The target is an MPN domain-containing protein from Halobacteria.

Target sequence: MLELTREVYDEMIAHARESAPEECCGVLGGEKGGNGESETSNADRYRRAENVASDPRRAYEIDPEEQLAHMQAIEDSGREVVGFVHSHPAGPPAPSRTDERQATWTDYPYVIVTLGGAEPFVGSWRWTSVGFQQEAVAIQSAASPT

Starting antibody Fv, with the heavy and light chains each numbered sequentially: VH: QVQLVQSGAEVKKPGSSVKVSCKASGYTITGNRMHWVRQAPGQGLEWIGYIKASSGSTEYNQKFKDKATITADESTNTAYMELSSLRSEDTAVYYCARGGHLFLYWGQGTLVTVSS VL: DIQMTQSPSTLSASVGDRVTITCSASSSIKNIHWYQQKPGKAPKLLIYTTSKLRSGVPARFSGSGSGTEFTLTISSLQPDDFATYYCHQNHNYRYTFGQGTKVEVK

Modelled complex:
Amino acid sequence: MLELTREVYDEMIAHARESAPEECCGVLGGEKGGNGESETSNADRYRRAENVASDPRRAYEIDPEEQLAHMQAIEDSGREVVGFVHSHPAGPPAPSRTDERQATWTDYPYVIVTLGGAEPFVGSWRWTSVGFQQEAVAIQSAASPT
Amino acid sequence: QVQLVQSGAEVKKPGSSVKVSCKASGYTITGNRMHWVRQAPGQGLEWIGYIKASSGSTEYNQKFKDKATITADESTNTAYMELSSLRSEDTAVYYCARGGHLFLYWGQGTLVTVSS
Amino acid sequence: DIQMTQSPSTLSASVGDRVTITCSASSSIKNIHWYQQKPGKAPKLLIYTTSKLRSGVPARFSGSGSGTEFTLTISSLQPDDFATYYCHQNHNYRYTFGQGTKVEVK
Repeated sequence: MLELTREVYDEMIAHARESAPEECCGVLGGEKGGNGESETSNADRYRRAENVASDPRRAYEIDPEEQLAHMQAIEDSGREVVGFVHSHPAGPPAPSRTDERQATWTDYPYVIVTLGGAEPFVGSWRWTSVGFQQEAVAIQSAASPT
Repeated sequence: QVQLVQSGAEVKKPGSSVKVSCKASGYTITGNRMHWVRQAPGQGLEWIGYIKASSGSTEYNQKFKDKATITADESTNTAYMELSSLRSEDTAVYYCARGGHLFLYWGQGTLVTVSS
Repeated sequence: DIQMTQSPSTLSASVGDRVTITCSASSSIKNIHWYQQKPGKAPKLLIYTTSKLRSGVPARFSGSGSGTEFTLTISSLQPDDFATYYCHQNHNYRYTFGQGTKVEVK
């Protein structure tokens, strides 16, 4: 399960809309679940990244120097990397075959913000080394003290 | 910026214990994992375990489960590793490293020598 | 746990040589990381997620591979590259290093 703050949820959607018709991408920070800890991950930080893919309407790639810098900044803030975000401006609301080929971080949420329906859709999938497994996404109803 | 500074070299007798410290600066250890890695003389790197300071949660390599105890003190921004029942084969350099994902920051290493 | 086996254990080479180091995983994984270590120093991240260079790493370094077989290549060895190289995986929060490959002067 992936929990998002309202702020992170809104920011991912804003980023996707601003980048359309190109895919946006970014990195989530917070508290990672799994491995003898809670099954729930909590994201309270989103870091926007530039999509440097050769065909950004159909794929995403975070610049390697930028990706490492975002991961470092998340950890410098006393958080951990929770997952990775990209958008499908025209859909579908699921990982593509390209997303499956490019997935690298086992047991991490891959969040896809999909535009093209009546409402934006935010889904999360964990990469299992053999395929994506969809997980529930919940939005925190009220901000907790930090 | 971010630094991990470890305690100084130790010379210990077999059967004793040692506690190595790793003081972090430039960030707060609370939400991060601090790892310990061993390197015996002329040998490779071996992961010992980690602590997540916020929860006190630890994981250990099975090889070191009965040898090492990893703790953290959030008020001093410091992680510790205690090695018990020291033997000559525990002679090594011990590193702390920060990362939930990649080990971007390493301490300078602490040489622990176990000799009679 | 996933075991990482490096080959060769030691490699003698001259400046200008093309150097290839292999890392084999005991089961299929998506990515590995490469660390460089010089005598008396802590390891430094060189390559992450198989092929991505850390900032400041020279372009002569490259990484590749998938499944169980991964390689680190130095296209034209330089004096600064004589070091020990470790592959590393962190699948399921189980951290495993290869045994290391020492690249030394021929």

Every structure and binding outcome here comes from computation, and none has been measured.

The first step, heavy N32F, probably impairs binding severely. In the parent, this CDR-H1 asparagine rests against target E75 and hydrogen-bonds to its backbone. Phenylalanine cannot make that bond and may be too bulky for the spot, but the variant has no reliable pose in which to check. The parent stays.

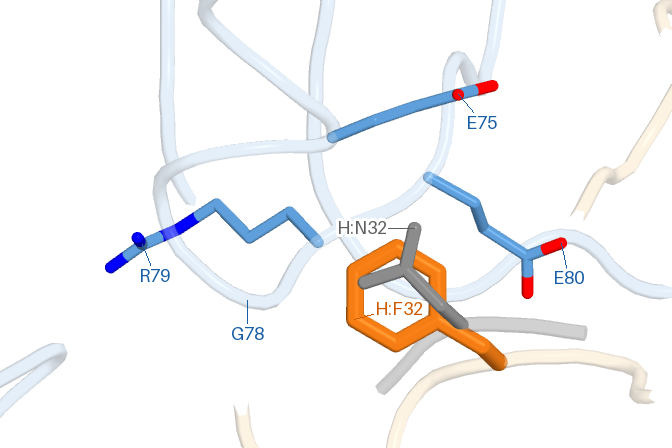
Heavy N32F beside target E75, G78, R79 and E80, with the old side chain gray, the new one orange and target residues blue. Throughout, dashed lines are the polar contacts of just the one model drawn; some don't hold up in repeat predictions, and the text doesn't count them.

Under light K30R, predicted affinity for the target goes up. In CDR-L1, lysine and arginine both hydrogen-bond to the backbone of target E100, R101 and A103 and lie against T104 and W127. The unchanged contacts do not explain the gain, though arginine's broad, flat tip may cover this surface better. The variant becomes the parent.

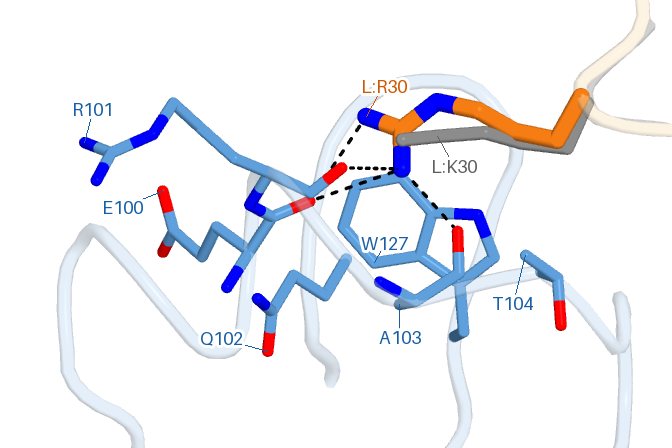
Light K30R with target E100, R101, A103, T104 and W127.

The next step tests light N31P, which is predicted to bind far more weakly than the parent. This CDR-L1 asparagine touches target T104 and hydrogen-bonds to its backbone, whereas proline leans on W105. The pose shifts: heavy H101 gains a backbone bond to target E75, but heavy Y27, G31 and N32 lose contacts with D76, G78 and R79. Proline's rigid ring may distort the loop, with effects reaching the other chain. The swap is dropped.

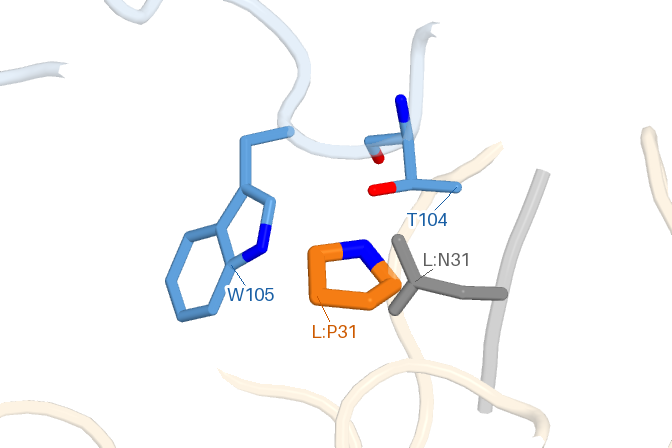
Light N31P with target T104 and W105.

For the light Y48D variant, binding probably deteriorates sharply. This framework tyrosine covers P64 and L68 on a target helix and hydrogen-bonds to the P64 backbone. With aspartate, no trustworthy pose emerges. A short, charged side chain is plausibly a poor cover for this nonpolar patch, and the tyrosine stays.

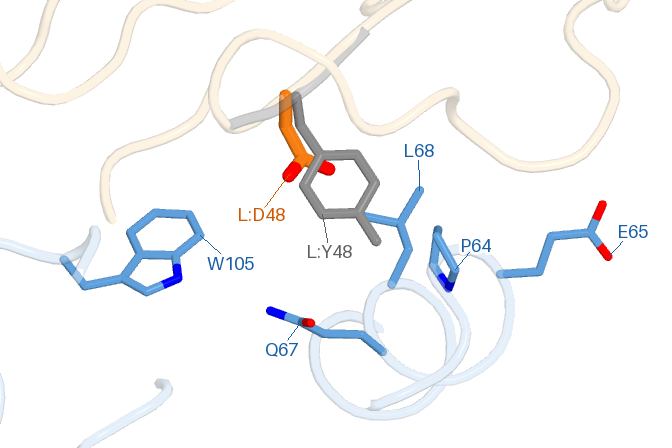
Light Y48D, laid onto the parent's pose, near target P64, E65, Q67, L68 and W105.

Heavy N32S/R33Y probably weakens binding a great deal. In CDR-H1, serine keeps no stable contact where asparagine bonds to the backbone of target E75 and R79. Tyrosine only grazes target N35 and E80, replacing arginine's salt bridge to E80, and heavy K52 stops resting against target E31. Either swap could be responsible, and neither is kept.

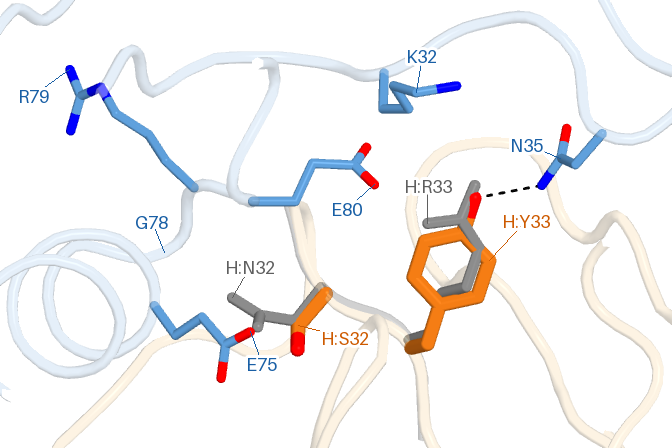
Heavy N32S/R33Y with target N35, E75, R79 and E80.

Under heavy H101L/light N92L, computed affinity rises. In CDR-H3, histidine sits against target M71, V81 and W105 and hydrogen-bonds to Y108. Leucine gives up the bond but nestles against all of these largely hydrophobic residues. In CDR-L3, leucine settles on target T106, which asparagine only brushes, and neighboring light Y93 gains contacts with target G33 and D107. Better nonpolar packing is a likely cause, though the credit cannot be divided. Both swaps enter the parent.

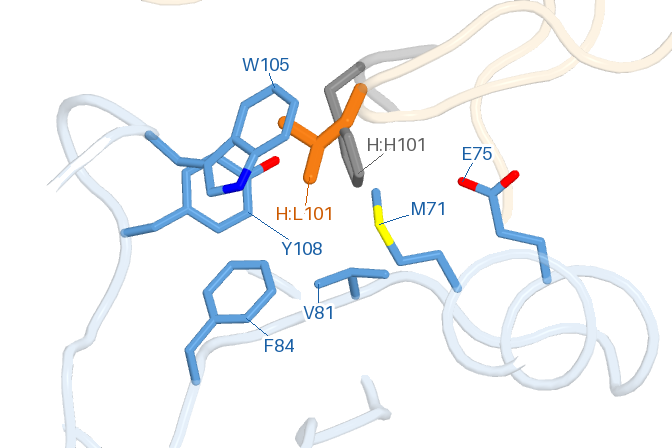
Heavy H101L among target M71, V81, F84, W105 and Y108.

Heavy S55T comes next and is predicted to bind about as strongly as the parent. The CDR-H2 serine hydrogen-bonds to target E37, while threonine only skims E31 and E37. That bond seems dispensable, perhaps because heavy K52 and S57 also engage E37. With no gain, the parent stands.

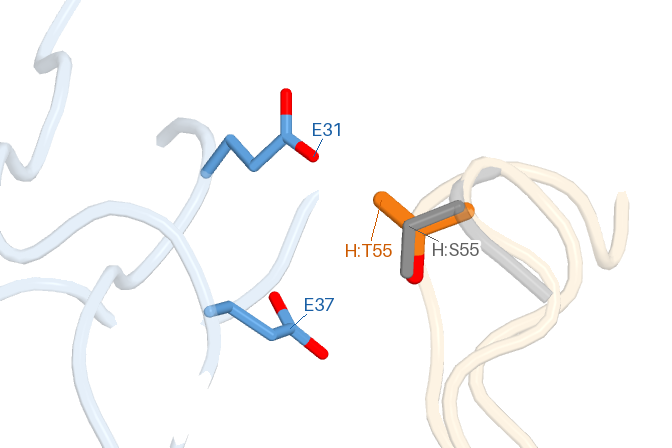
Heavy S55T near target E31 and E37.

For the heavy G99Y variant, binding probably declines. Glycine and tyrosine at this CDR-H3 position both make only glancing contact with target E75. Elsewhere, heavy N32, S55 and E59 lose hydrogen bonds to target E75, E37 and N35, respectively. The ring may disturb the neighboring loops while adding nothing itself, and glycine is retained.

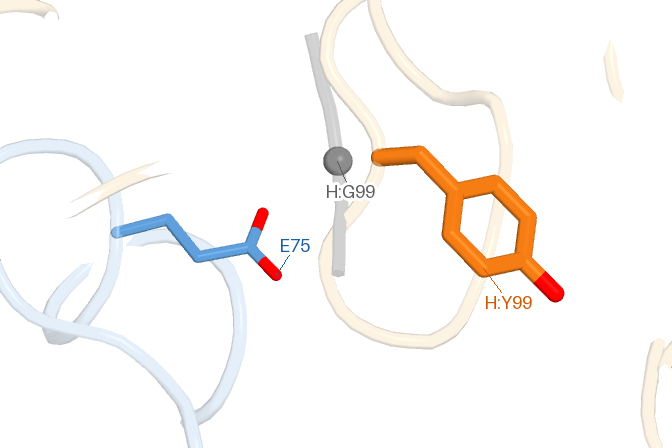
Heavy G99Y near target E75.

Heavy L101V probably impairs binding. Valine still meets target W105 and Y108 but no longer reaches M71 or V81, and adjacent heavy L102 also loses M71. Since both side chains are hydrophobic, the result suggests that length and shape matter for filling this pocket. Leucine stays.

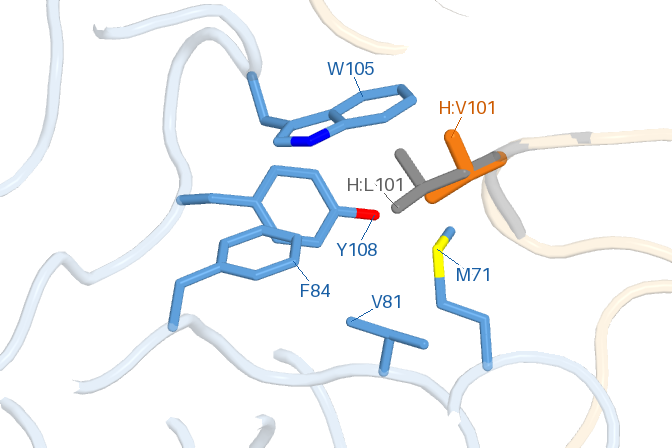
Heavy L101V among target M71, V81, F84, W105 and Y108.

Under heavy S57H, modelled affinity holds steady. The CDR-H2 serine touches and hydrogen-bonds to target E37. Histidine instead bonds to the side chain and backbone of N35 and lies along G36 and E37, while heavy K52 adds packing against E37. This looks like an even trade along a polar target loop, and the swap is not adopted.

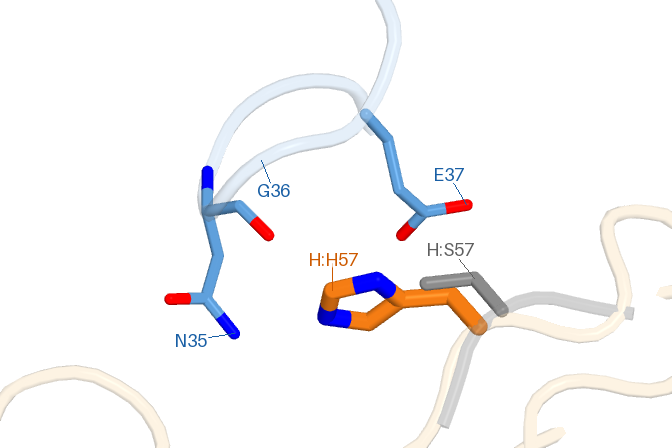
Heavy S57H beside target N35, G36 and E37.

The following step evaluates heavy Y27F/G31S, both in CDR-H1, and expected binding matches the parent's. Phenylalanine rests on target D76 just as tyrosine does. Serine touches target R79 and makes a backbone-to-backbone bond with G78, where glycine is only marginally in contact. However, heavy N32 loses its bond to R79, and heavy L104 loses target L68 and Q72. Gains and losses may cancel, and the parent is unchanged.

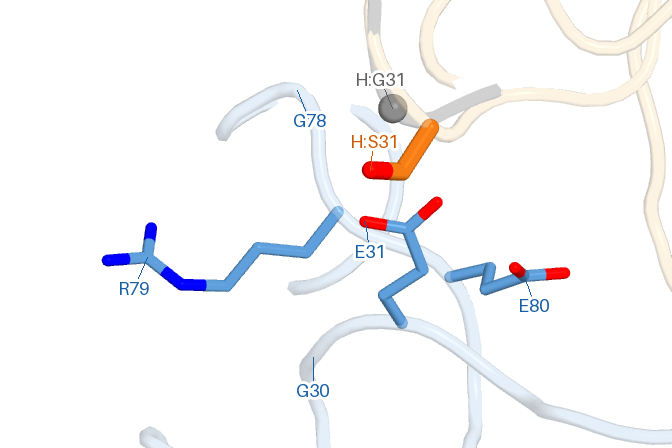
Heavy G31S near target G78, R79 and E80.

For the heavy K52H variant, binding probably deteriorates. This CDR-H2 lysine forms salt bridges with target E31, E37 and E80 and bonds to the K32 backbone. Histidine only touches E31 and hydrogen-bonds to E80, and heavy S55 loses its bond to E37. Shorter and mostly uncharged, histidine seems ill suited to this acidic cluster, so lysine remains.

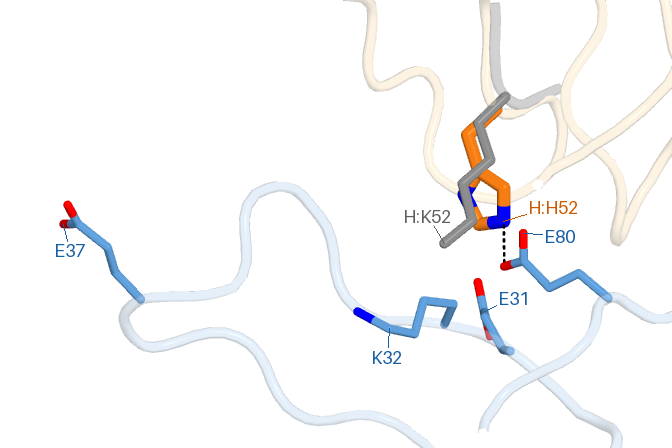
Heavy K52H with target E31, K32, E37 and E80.

Light R30F probably makes little difference to binding. Phenylalanine gives up arginine's bonds to the backbone of target E100, R101 and A103, but keeps T104 and W127 and adds contact with S129. Aromatic packing may compensate, which suggests that positive charge is optional here. The parent keeps arginine.

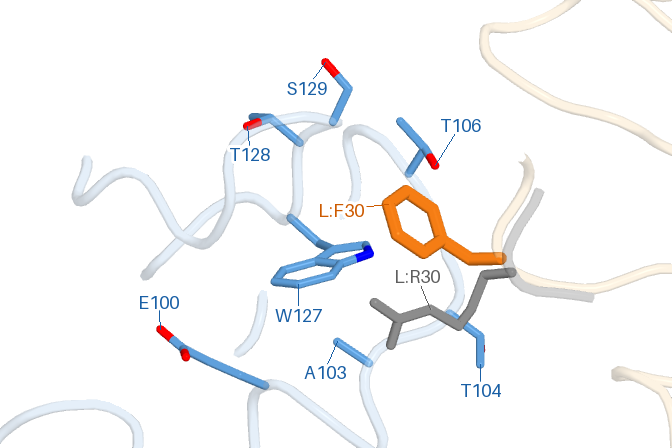
Light R30F with target E100, A103, T104, W127 and S129.

Under light R30Y, predicted affinity stays level. Tyrosine also forfeits arginine's bonds and lies on target T104 and W127, while forming a hydrogen bond to the T128 backbone. Arginine, phenylalanine and tyrosine share a flat group that lysine lacks, which may be what this surface favors. Arginine again stays.

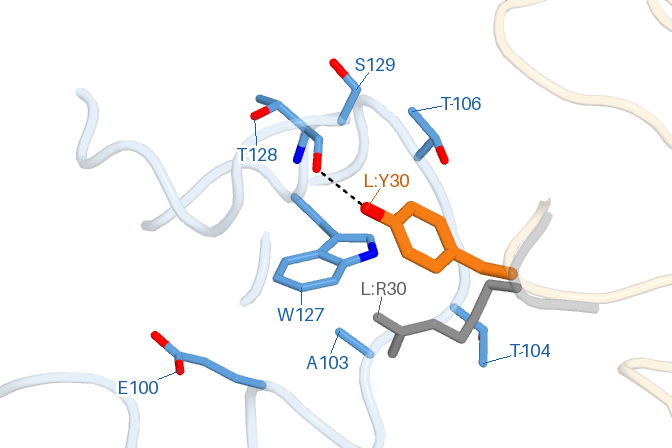
Light R30Y with target E100, A103, T104, W127 and T128.

Light H91N, in CDR-L3, is computed to bind about as well as the parent. Asparagine preserves histidine's hydrogen bond to target T106 but not its packing against that residue. A smaller polar side chain appears sufficient, though it brings no advantage and is not carried forward.

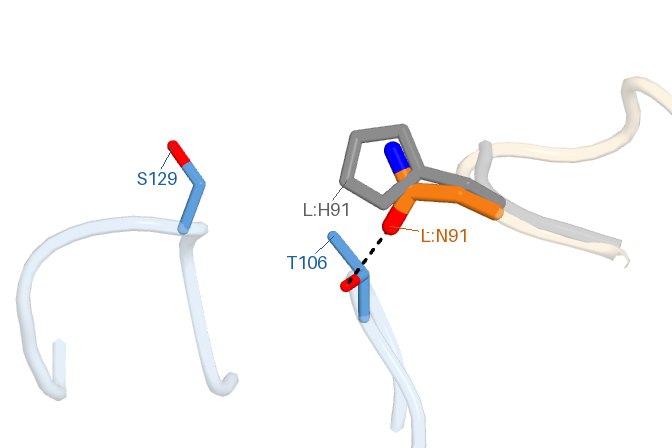
Light H91N near target T106 and S129.

For the light L92Y variant, binding probably persists unchanged. Tyrosine keeps leucine's contact with target T106 and extends to D107, while light R30 gains packing on target R101 and light N31 a bond to T104. Why these extra contacts bring no benefit is unclear, and leucine is kept.

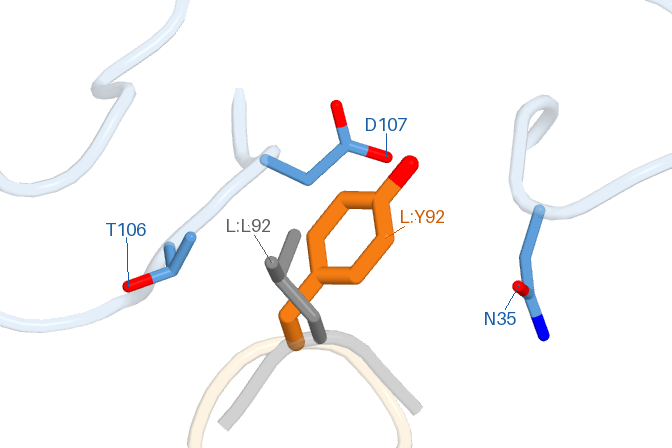
Light L92Y with target N35, T106 and D107.

The best design overall carries heavy H101L and light K30R/N92L. It has a confidently modelled interface and is predicted to bind far more strongly than the starting antibody.

Final sequence: VH: QVQLVQSGAEVKKPGSSVKVSCKASGYTITGNRMHWVRQAPGQGLEWIGYIKASSGSTEYNQKFKDKATITADESTNTAYMELSSLRSEDTAVYYCARGGLLFLYWGQGTLVTVSS VL: DIQMTQSPSTLSASVGDRVTITCSASSSIRNIHWYQQKPGKAPKLLIYTTSKLRSGVPARFSGSGSGTEFTLTISSLQPDDFATYYCHQNHLYRYTFGQGTKVEVK

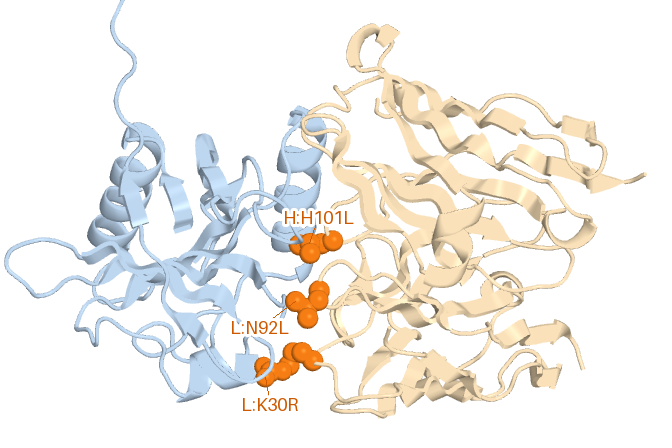
The final complex, with the target pale blue, the binder pale orange and the side chains that differ from the start as orange spheres.

Against this target, the predictions favor nonpolar packing on the hydrophobic patches and positive charge at the acidic ones. Heavy 101 does best with leucine, which reaches target M71 and V81 as well as W105 and Y108. Light Y48 supplies a ring over P64 and L68. Heavy K52 supplies a long, positive side chain among E31, E37 and E80, backed in the model by heavy R33 at E80 and heavy R98 at E75 and D76. Heavy 32 favors asparagine, bonded to the target backbone, and light 30 favors a large, flat group against T104 and W127, whether arginine or aromatic.

There is more latitude at heavy 55 and 57 and light 91, where the polar alternatives tried leave predicted binding level, and at light 92, where leucine and tyrosine serve equally. The predictions argue against bulky rings at heavy 32 or 99, proline at light 31, aspartate at light 48, histidine at heavy 52, a shorter side chain at heavy 101, and the heavy N32S/R33Y pair.